Student: What are the two sequences?

Tutor: The target is a bacterial type II toxin-antitoxin system toxin of the RelE/ParE family: MFAVVFTRQAKEDLRRLDKPIAQRVLNKIRWLAENISNITPQPLTGPWQGVYKLRVGPYRVLYTLQTQEQQITILLIRHRSEVYKT

The starting binder is a 125-residue nanobody, numbered sequentially along its chain: QVQLVESGGGSVQAGGSLRLSCVASGDTSSLMYMGWFRQAPGKEREGVAALIPVVDITYYADSVKGRFTVSLDNAKNTVYLQMNSLKPEDTALYYCAATKNYPPNWRSSGQYDYWGQGTQVTVSA

Student: What does the site look like?

Tutor: The target offers a strand carrying Val4 and Phe6, and a helical surface that mixes hydrophobic Leu14, Leu26 and Ile29 with polar Gln23 and basic Lys11, Arg15, Lys19 and Arg30. The nanobody reaches it with all three CDR loops. Every structure and binding outcome here is computed from modelled complexes, not measured. Each mutant is built on and compared with the best design so far, the reference.

Student: Is Met32 to Asn, in the binder's CDR1, affinity-enhancing, affinity-reducing or affinity-neutral?

Tutor: Strongly affinity-reducing, by prediction. Met32 rests against the target's Phe6, and with Asn the binder has no reliable modelled position. A short polar amide is probably a poor partner for that aromatic ring.

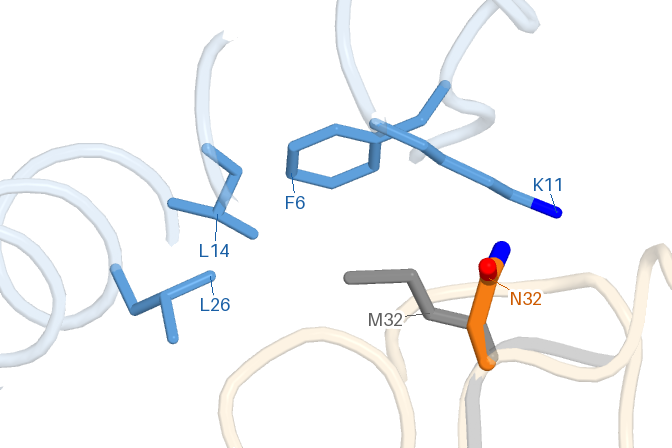
Met32 to Asn, overlaid on the reference pose near target Phe6, Lys11, Leu14 and Leu26, with the old side chain gray, the new one orange and target residues blue. Throughout, dashed lines are the polar contacts of just the one model drawn; the discussion ignores those that don't recur across predictions.

Student: How does Ile57 to Asn, in CDR2, change affinity?

Tutor: The prediction is that it lowers it. Ile57 lies against the target's Lys19 and Gln23, while the mutant cannot be placed with confidence. Those residues have polar tips but hydrocarbon stems, which Ile presumably covers better.

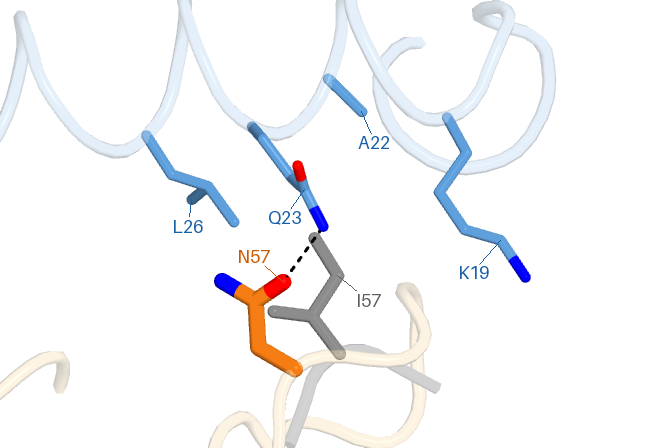
Ile57 to Asn, with target Lys19, Ala22, Gln23 and Leu26.

Student: Does the Met32 to Glu mutant bind more tightly than the reference?

Tutor: No, it is predicted to bind far less tightly, and its placement is again uncertain. Glu is nearer to Met in length, but it would bring a charge up to the target's Phe6. Nearby Lys11 evidently does not compensate.

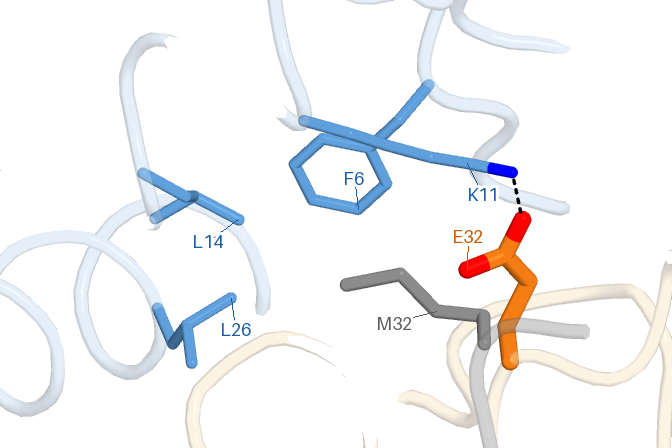
Met32 to Glu, with target Phe6, Lys11, Leu14 and Leu26.

Student: How would you characterise Met32 to Ala together with Tyr102 to Asp, in CDR3?

Tutor: Severely impaired predicted binding, with no dependable pose. In the reference, Tyr102 pairs backbone to backbone with the target's Val4, nestles among Val4, Phe6, Leu26, Ile29 and Arg30, and hydrogen-bonds to Arg30 and the Leu26 backbone. Both replacements remove hydrophobic bulk beside Phe6, so the blame cannot be divided.

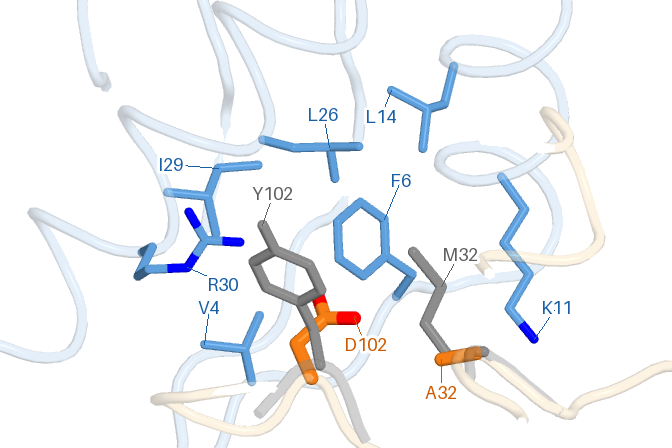
Tyr102 to Asp and Met32 to Ala, overlaid on the reference pose, with target Val4, Phe6, Lys11, Leu14, Leu26, Ile29 and Arg30.

Student: Is the mutant with Ser29 to Asp and Met32 to Phe a stronger binder?

Tutor: Yes, stronger in the prediction, and it becomes the reference. Phe32 keeps the contact with the target's Phe6 and also reaches Lys11, Leu14 and Leu26. Ser29 only grazes Lys11, whereas Asp29 hydrogen-bonds to it through the backbone. The ring plausibly fills a hydrophobic hollow and the acid suits the basic surroundings, though neither is tested alone.

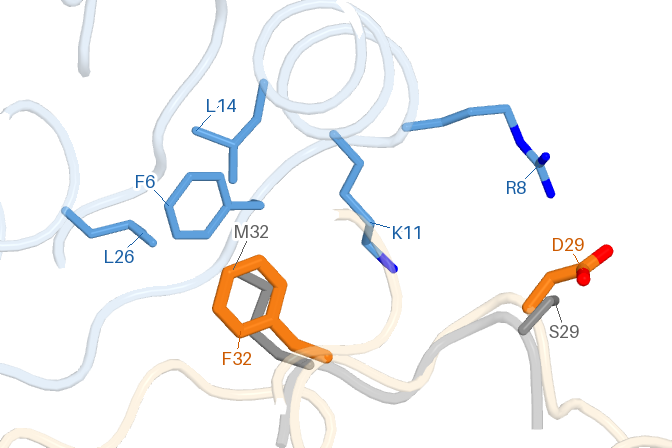
Met32 to Phe and Ser29 to Asp, with target Phe6, Arg8, Lys11, Leu14 and Leu26.

Student: Does Leu31 to Ile, in CDR1, retain, exceed or fall short of the reference's binding?

Tutor: It is expected to retain it, and the reference keeps Leu. Either isomer only brushes the target's Lys11, so moving the branch point changes little at the interface.

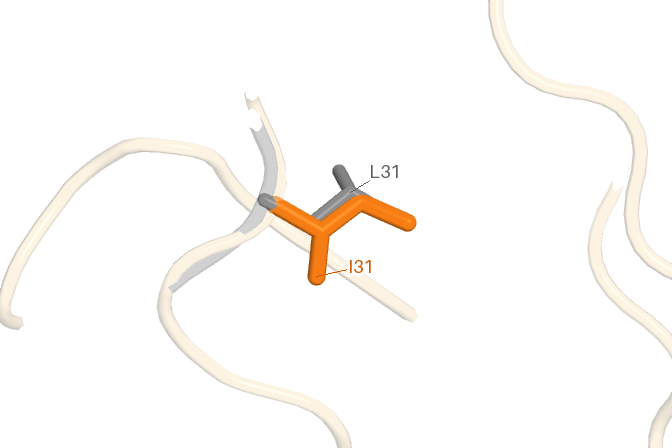
Leu31 to Ile, with no target residue close enough to be drawn.

Student: Which category does Val54 to Asp, in CDR2, fall into?

Tutor: Predicted affinity-reducing, by a wide margin. Val54 sits snugly against the target's Lys11 and Arg15, but Asp hardly meets them, and the binder's Tyr102 also loses a hydrogen bond to Arg30. An acid looks attractive between basic residues, yet no salt bridge forms. This spot seems to need nonpolar contact with their stems.

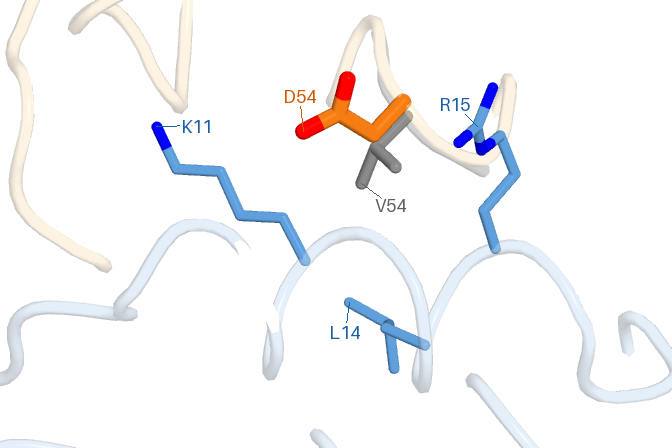
Val54 to Asp, with target Lys11, Leu14 and Arg15.

Student: What do Asn101 to Arg and Pro104 to Ala, both in CDR3, do to affinity?

Tutor: They probably raise it, going by the models, and both enter the reference. Arg101 skims the target's Val4 and Val5 as Asn does, and now Ala3 too. Ala104 keeps proline's contact with Met1 and its backbone hydrogen bond to Arg30, while the binder's Val55 gains contact with Ala22. The loops may settle differently, but these small shifts single out neither replacement.

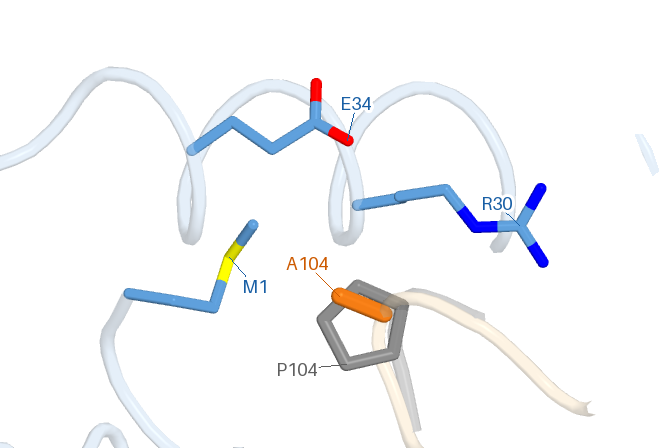
Pro104 to Ala, with target Met1, Arg30 and Glu34.

Student: On this reference, does Leu31 to Ile give tighter binding?

Tutor: Yes, tighter in the prediction, so Ile31 is carried forward. The contacts do not explain it: the residue still only grazes the target's Lys11, and the binder's Val55 loses its contact with Ala22. The same replacement is neutral on the earlier background, so its benefit may depend on context.

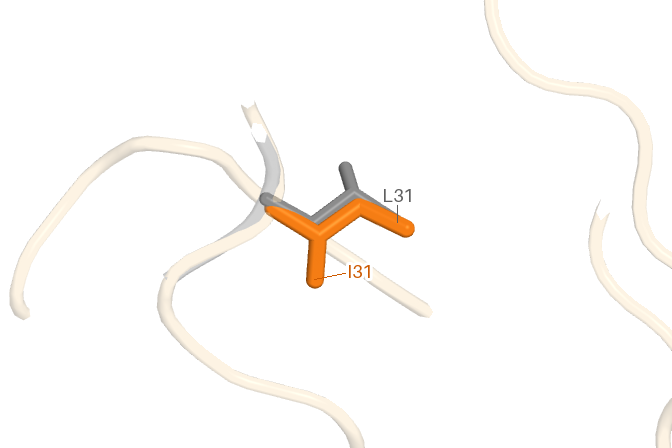
Leu31 to Ile on the updated reference, with no target residue near enough to show.

Student: What is the binding outcome of Tyr59 to Arg, in CDR2?

Tutor: Improved binding is predicted, and Arg59 joins the reference. Both side chains hydrogen-bond to the target's Gln23. Flexible Arg may meet that amide at a better angle, but the contacts themselves show no difference.

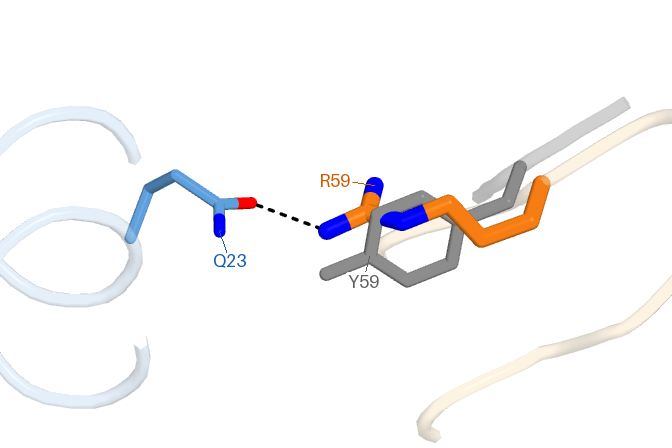
Tyr59 to Arg, with target Gln23.

Student: Does Asp56 to Gly, also in CDR2, make a stronger binder?

Tutor: No, an equivalent one by prediction, so Asp stays. The hydrogen bond to the target's Lys19 uses the binder's backbone, which Gly supplies equally well. The acidic side chain appears to add little.

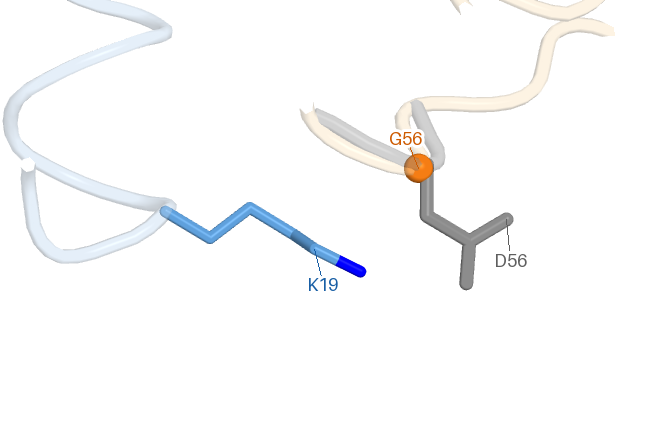
Asp56 to Gly, with target Lys19.

Student: Where does Ser30 to Lys, in CDR1, stand against the reference?

Tutor: It retains the predicted binding and is not adopted. In this reference Ser30 has only a glancing contact with the target's Lys11, as does the new Lys. Its charge can presumably stay out in the solvent.

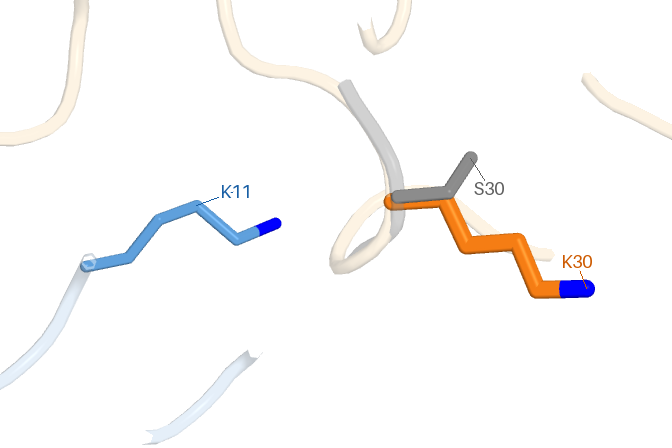
Ser30 to Lys, with target Lys11.

Student: How would you categorise Tyr33 to Ser, in CDR1, combined with Tyr102 to Phe?

Tutor: Heavily affinity-reducing in the models. Phe102 keeps the ring contacts and the pairing with the target's Val4, but loses the hydrogen bonds to Leu26 and Arg30. The binder's Pro103 loses its backbone bond to Arg30 too, and Arg59 comes close to that like charge, although Ile57 gains contact with Ala22. Neither Tyr33 nor Ser33 holds a steady target contact, so any harm there is probably indirect, perhaps through lost support for the loops.

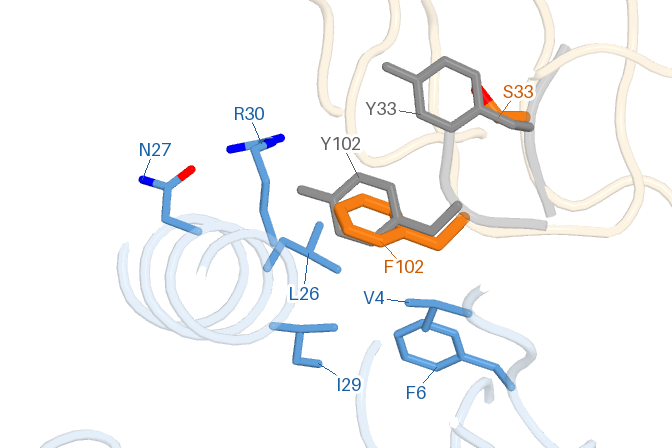
Tyr102 to Phe and Tyr33 to Ser, with target Val4, Phe6, Leu26, Asn27, Ile29 and Arg30.

Student: And how does affinity respond to Tyr102 to Phe with Ala104 to Val?

Tutor: It is expected to drop. Ala104 by now only brushes the target's Arg30, while Val reaches Met1 and Glu34, and Ile57 again meets Ala22. But the same hydrogen bonds from positions 102 and 103 disappear, and the binder's Arg59 again approaches Arg30. The disturbance around Arg30 may outweigh the added contacts, though this pair cannot show which replacement causes it.

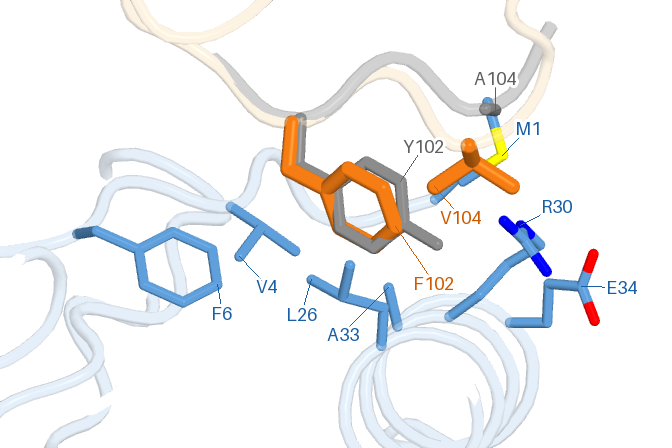
Tyr102 to Phe and Ala104 to Val, with target Met1, Val4, Phe6, Leu26, Arg30, Ala33 and Glu34.

Student: Does the Thr28 to Ile mutant, in CDR1, bind more tightly?

Tutor: No, about as tightly, according to the prediction, and Thr remains. Neither residue has a lasting contact with the target, so the extra hydrophobic surface seems to go unused.

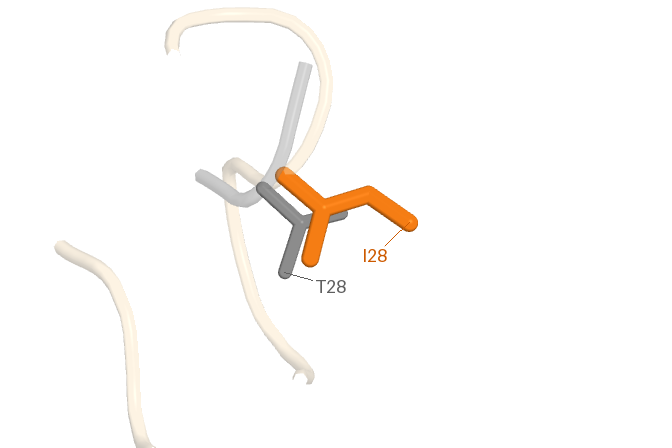
Thr28 to Ile, with no target residue within drawing range.

Student: How would you characterise Ile52 to Thr, in CDR2?

Tutor: Impaired binding is the prediction. Ile52 lightly touches the target's Leu26, and Thr makes no steady contact. The smaller, more polar residue may leave the edge of the hydrophobic patch uncovered, or support its own loop less well.

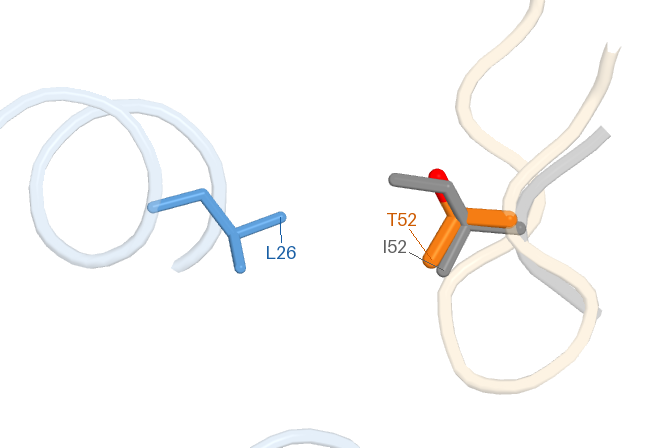
Ile52 to Thr, with target Leu26.

Student: Is the mutant with Asp29 to Glu and Phe32 to Ser stronger than the reference?

Tutor: No, it is predicted to be much weaker, with no trustworthy pose. Asp29's backbone bond to the target's Lys11 is at stake, as are Phe32's contacts with Phe6, Lys11, Leu14 and Leu26. Glu keeps the charge whereas Ser discards the ring, so I suspect position 32, in line with Asn and Glu there. The pair does not prove it.

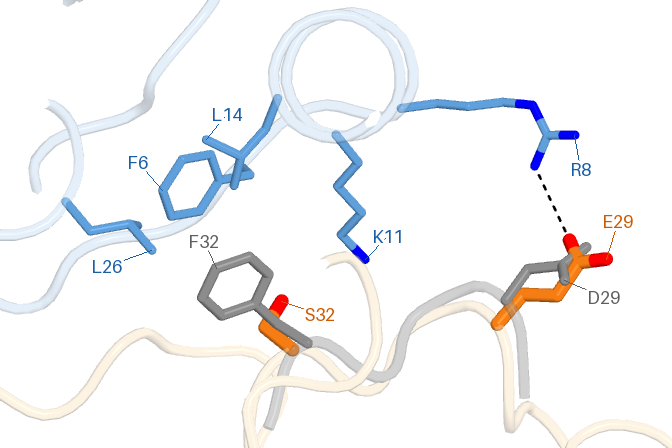
Phe32 to Ser and Asp29 to Glu, with target Phe6, Arg8, Lys11, Leu14 and Leu26.

Student: Does Tyr102 to Glu exceed, retain or fall short of the reference?

Tutor: It falls far short in predicted binding. Glu keeps the backbone bonds to the target's Val4 and Arg30 and adds a salt bridge to Arg30, while the binder's Ser30 gains a backbone bond to Lys11. However, the ring's contacts with Val4, Phe6, Leu26, Ile29 and Arg30 vanish, along with the hydrogen bond to Leu26. A salt bridge apparently cannot repay that much lost packing.

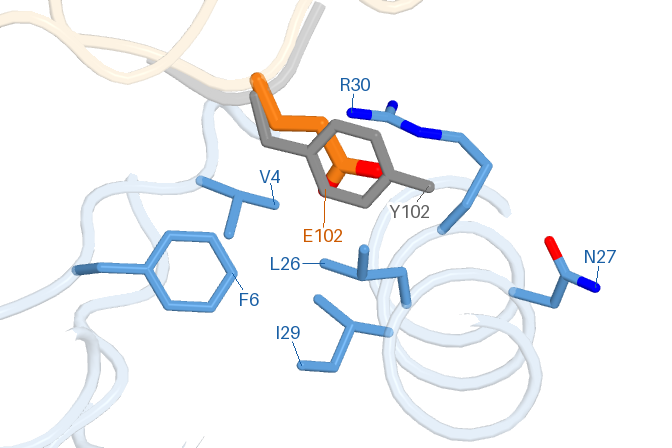
Tyr102 to Glu, with target Val4, Phe6, Leu26, Asn27, Ile29 and Arg30.

Student: Is Asp56 to Gly with Tyr102 to Phe enhancing, reducing or neutral?

Tutor: Affinity-neutral by prediction, so the reference stands. Gly56 keeps its backbone bond to the target's Lys19. Phe102 loses the hydrogen bond to Leu26 but keeps the ring contacts and the backbone bonds to Val4 and Arg30. Since Gly56 alone is neutral, the tyrosine hydroxyl looks dispensable here. That points to Ser33 and Val104, alone or in combination with Phe102, as the trouble in the earlier pairs.

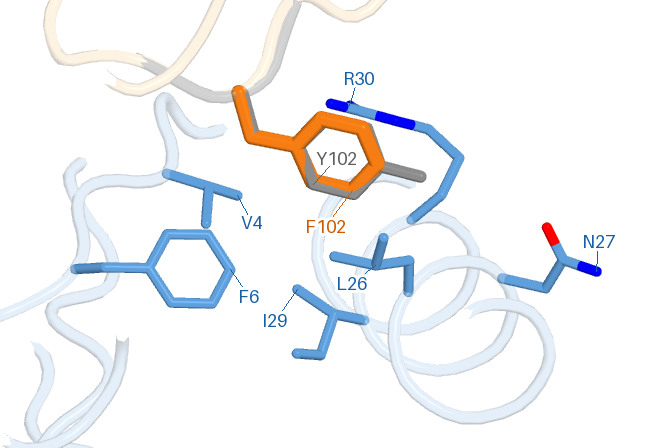
Tyr102 to Phe, with target Val4, Phe6, Leu26, Asn27, Ile29 and Arg30.

Student: Which design is best overall?

Tutor: The one carrying Ser29 to Asp, Leu31 to Ile, Met32 to Phe, Tyr59 to Arg, Asn101 to Arg and Pro104 to Ala. Its interface is modelled with confidence, and its predicted binding is far better than the starting design's.

Its sequence is: QVQLVESGGGSVQAGGSLRLSCVASGDTDSIFYMGWFRQAPGKEREGVAALIPVVDITRYADSVKGRFTVSLDNAKNTVYLQMNSLKPEDTALYYCAATKRYPANWRSSGQYDYWGQGTQVTVSA

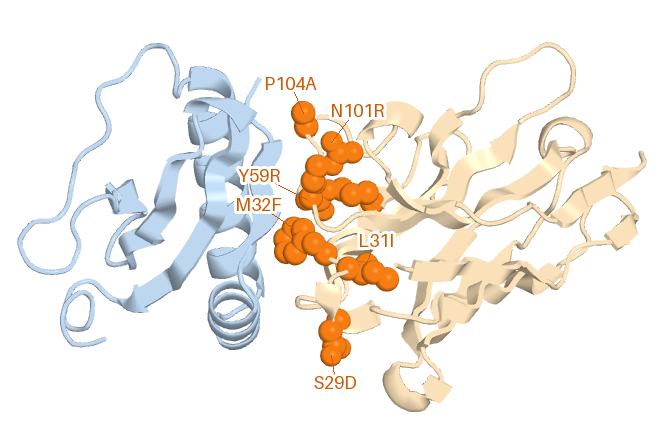
The whole final complex, with the target pale blue, the binder pale orange and side chains that differ from the start as orange spheres.

Student: So what does this target want from a binder?

Tutor: The predictions favor aromatic rings at binder positions 32 and 102, covering the hydrophobic surface around the target's Phe6 and Leu26. Phe suits 32. Tyr suits 102, where Phe can serve if the backbone bonds around Arg30 survive, and the backbone there pairs with the target's Val4.

In CDR2 they favor aliphatic side chains: Ile52 near the target's Leu26, Val54 against Lys11 and Arg15, and Ile57 against Lys19 and Gln23. Arg59 is preferred to Tyr as the partner for Gln23. The binder's backbone supplies hydrogen bonds from 29 to Lys11, 56 to Lys19 and 103 to Arg30, and positions 28, 30 and 56 tolerate the replacements tried.

The models argue against small or polar residues at 32, polar ones at 52 and 57, and, more tentatively, against shrinking Tyr33 or enlarging Ala104. Above all, avoid trading hydrophobic contact at 32, 54 or 102 for an acid, however inviting the target's lysines and arginines look.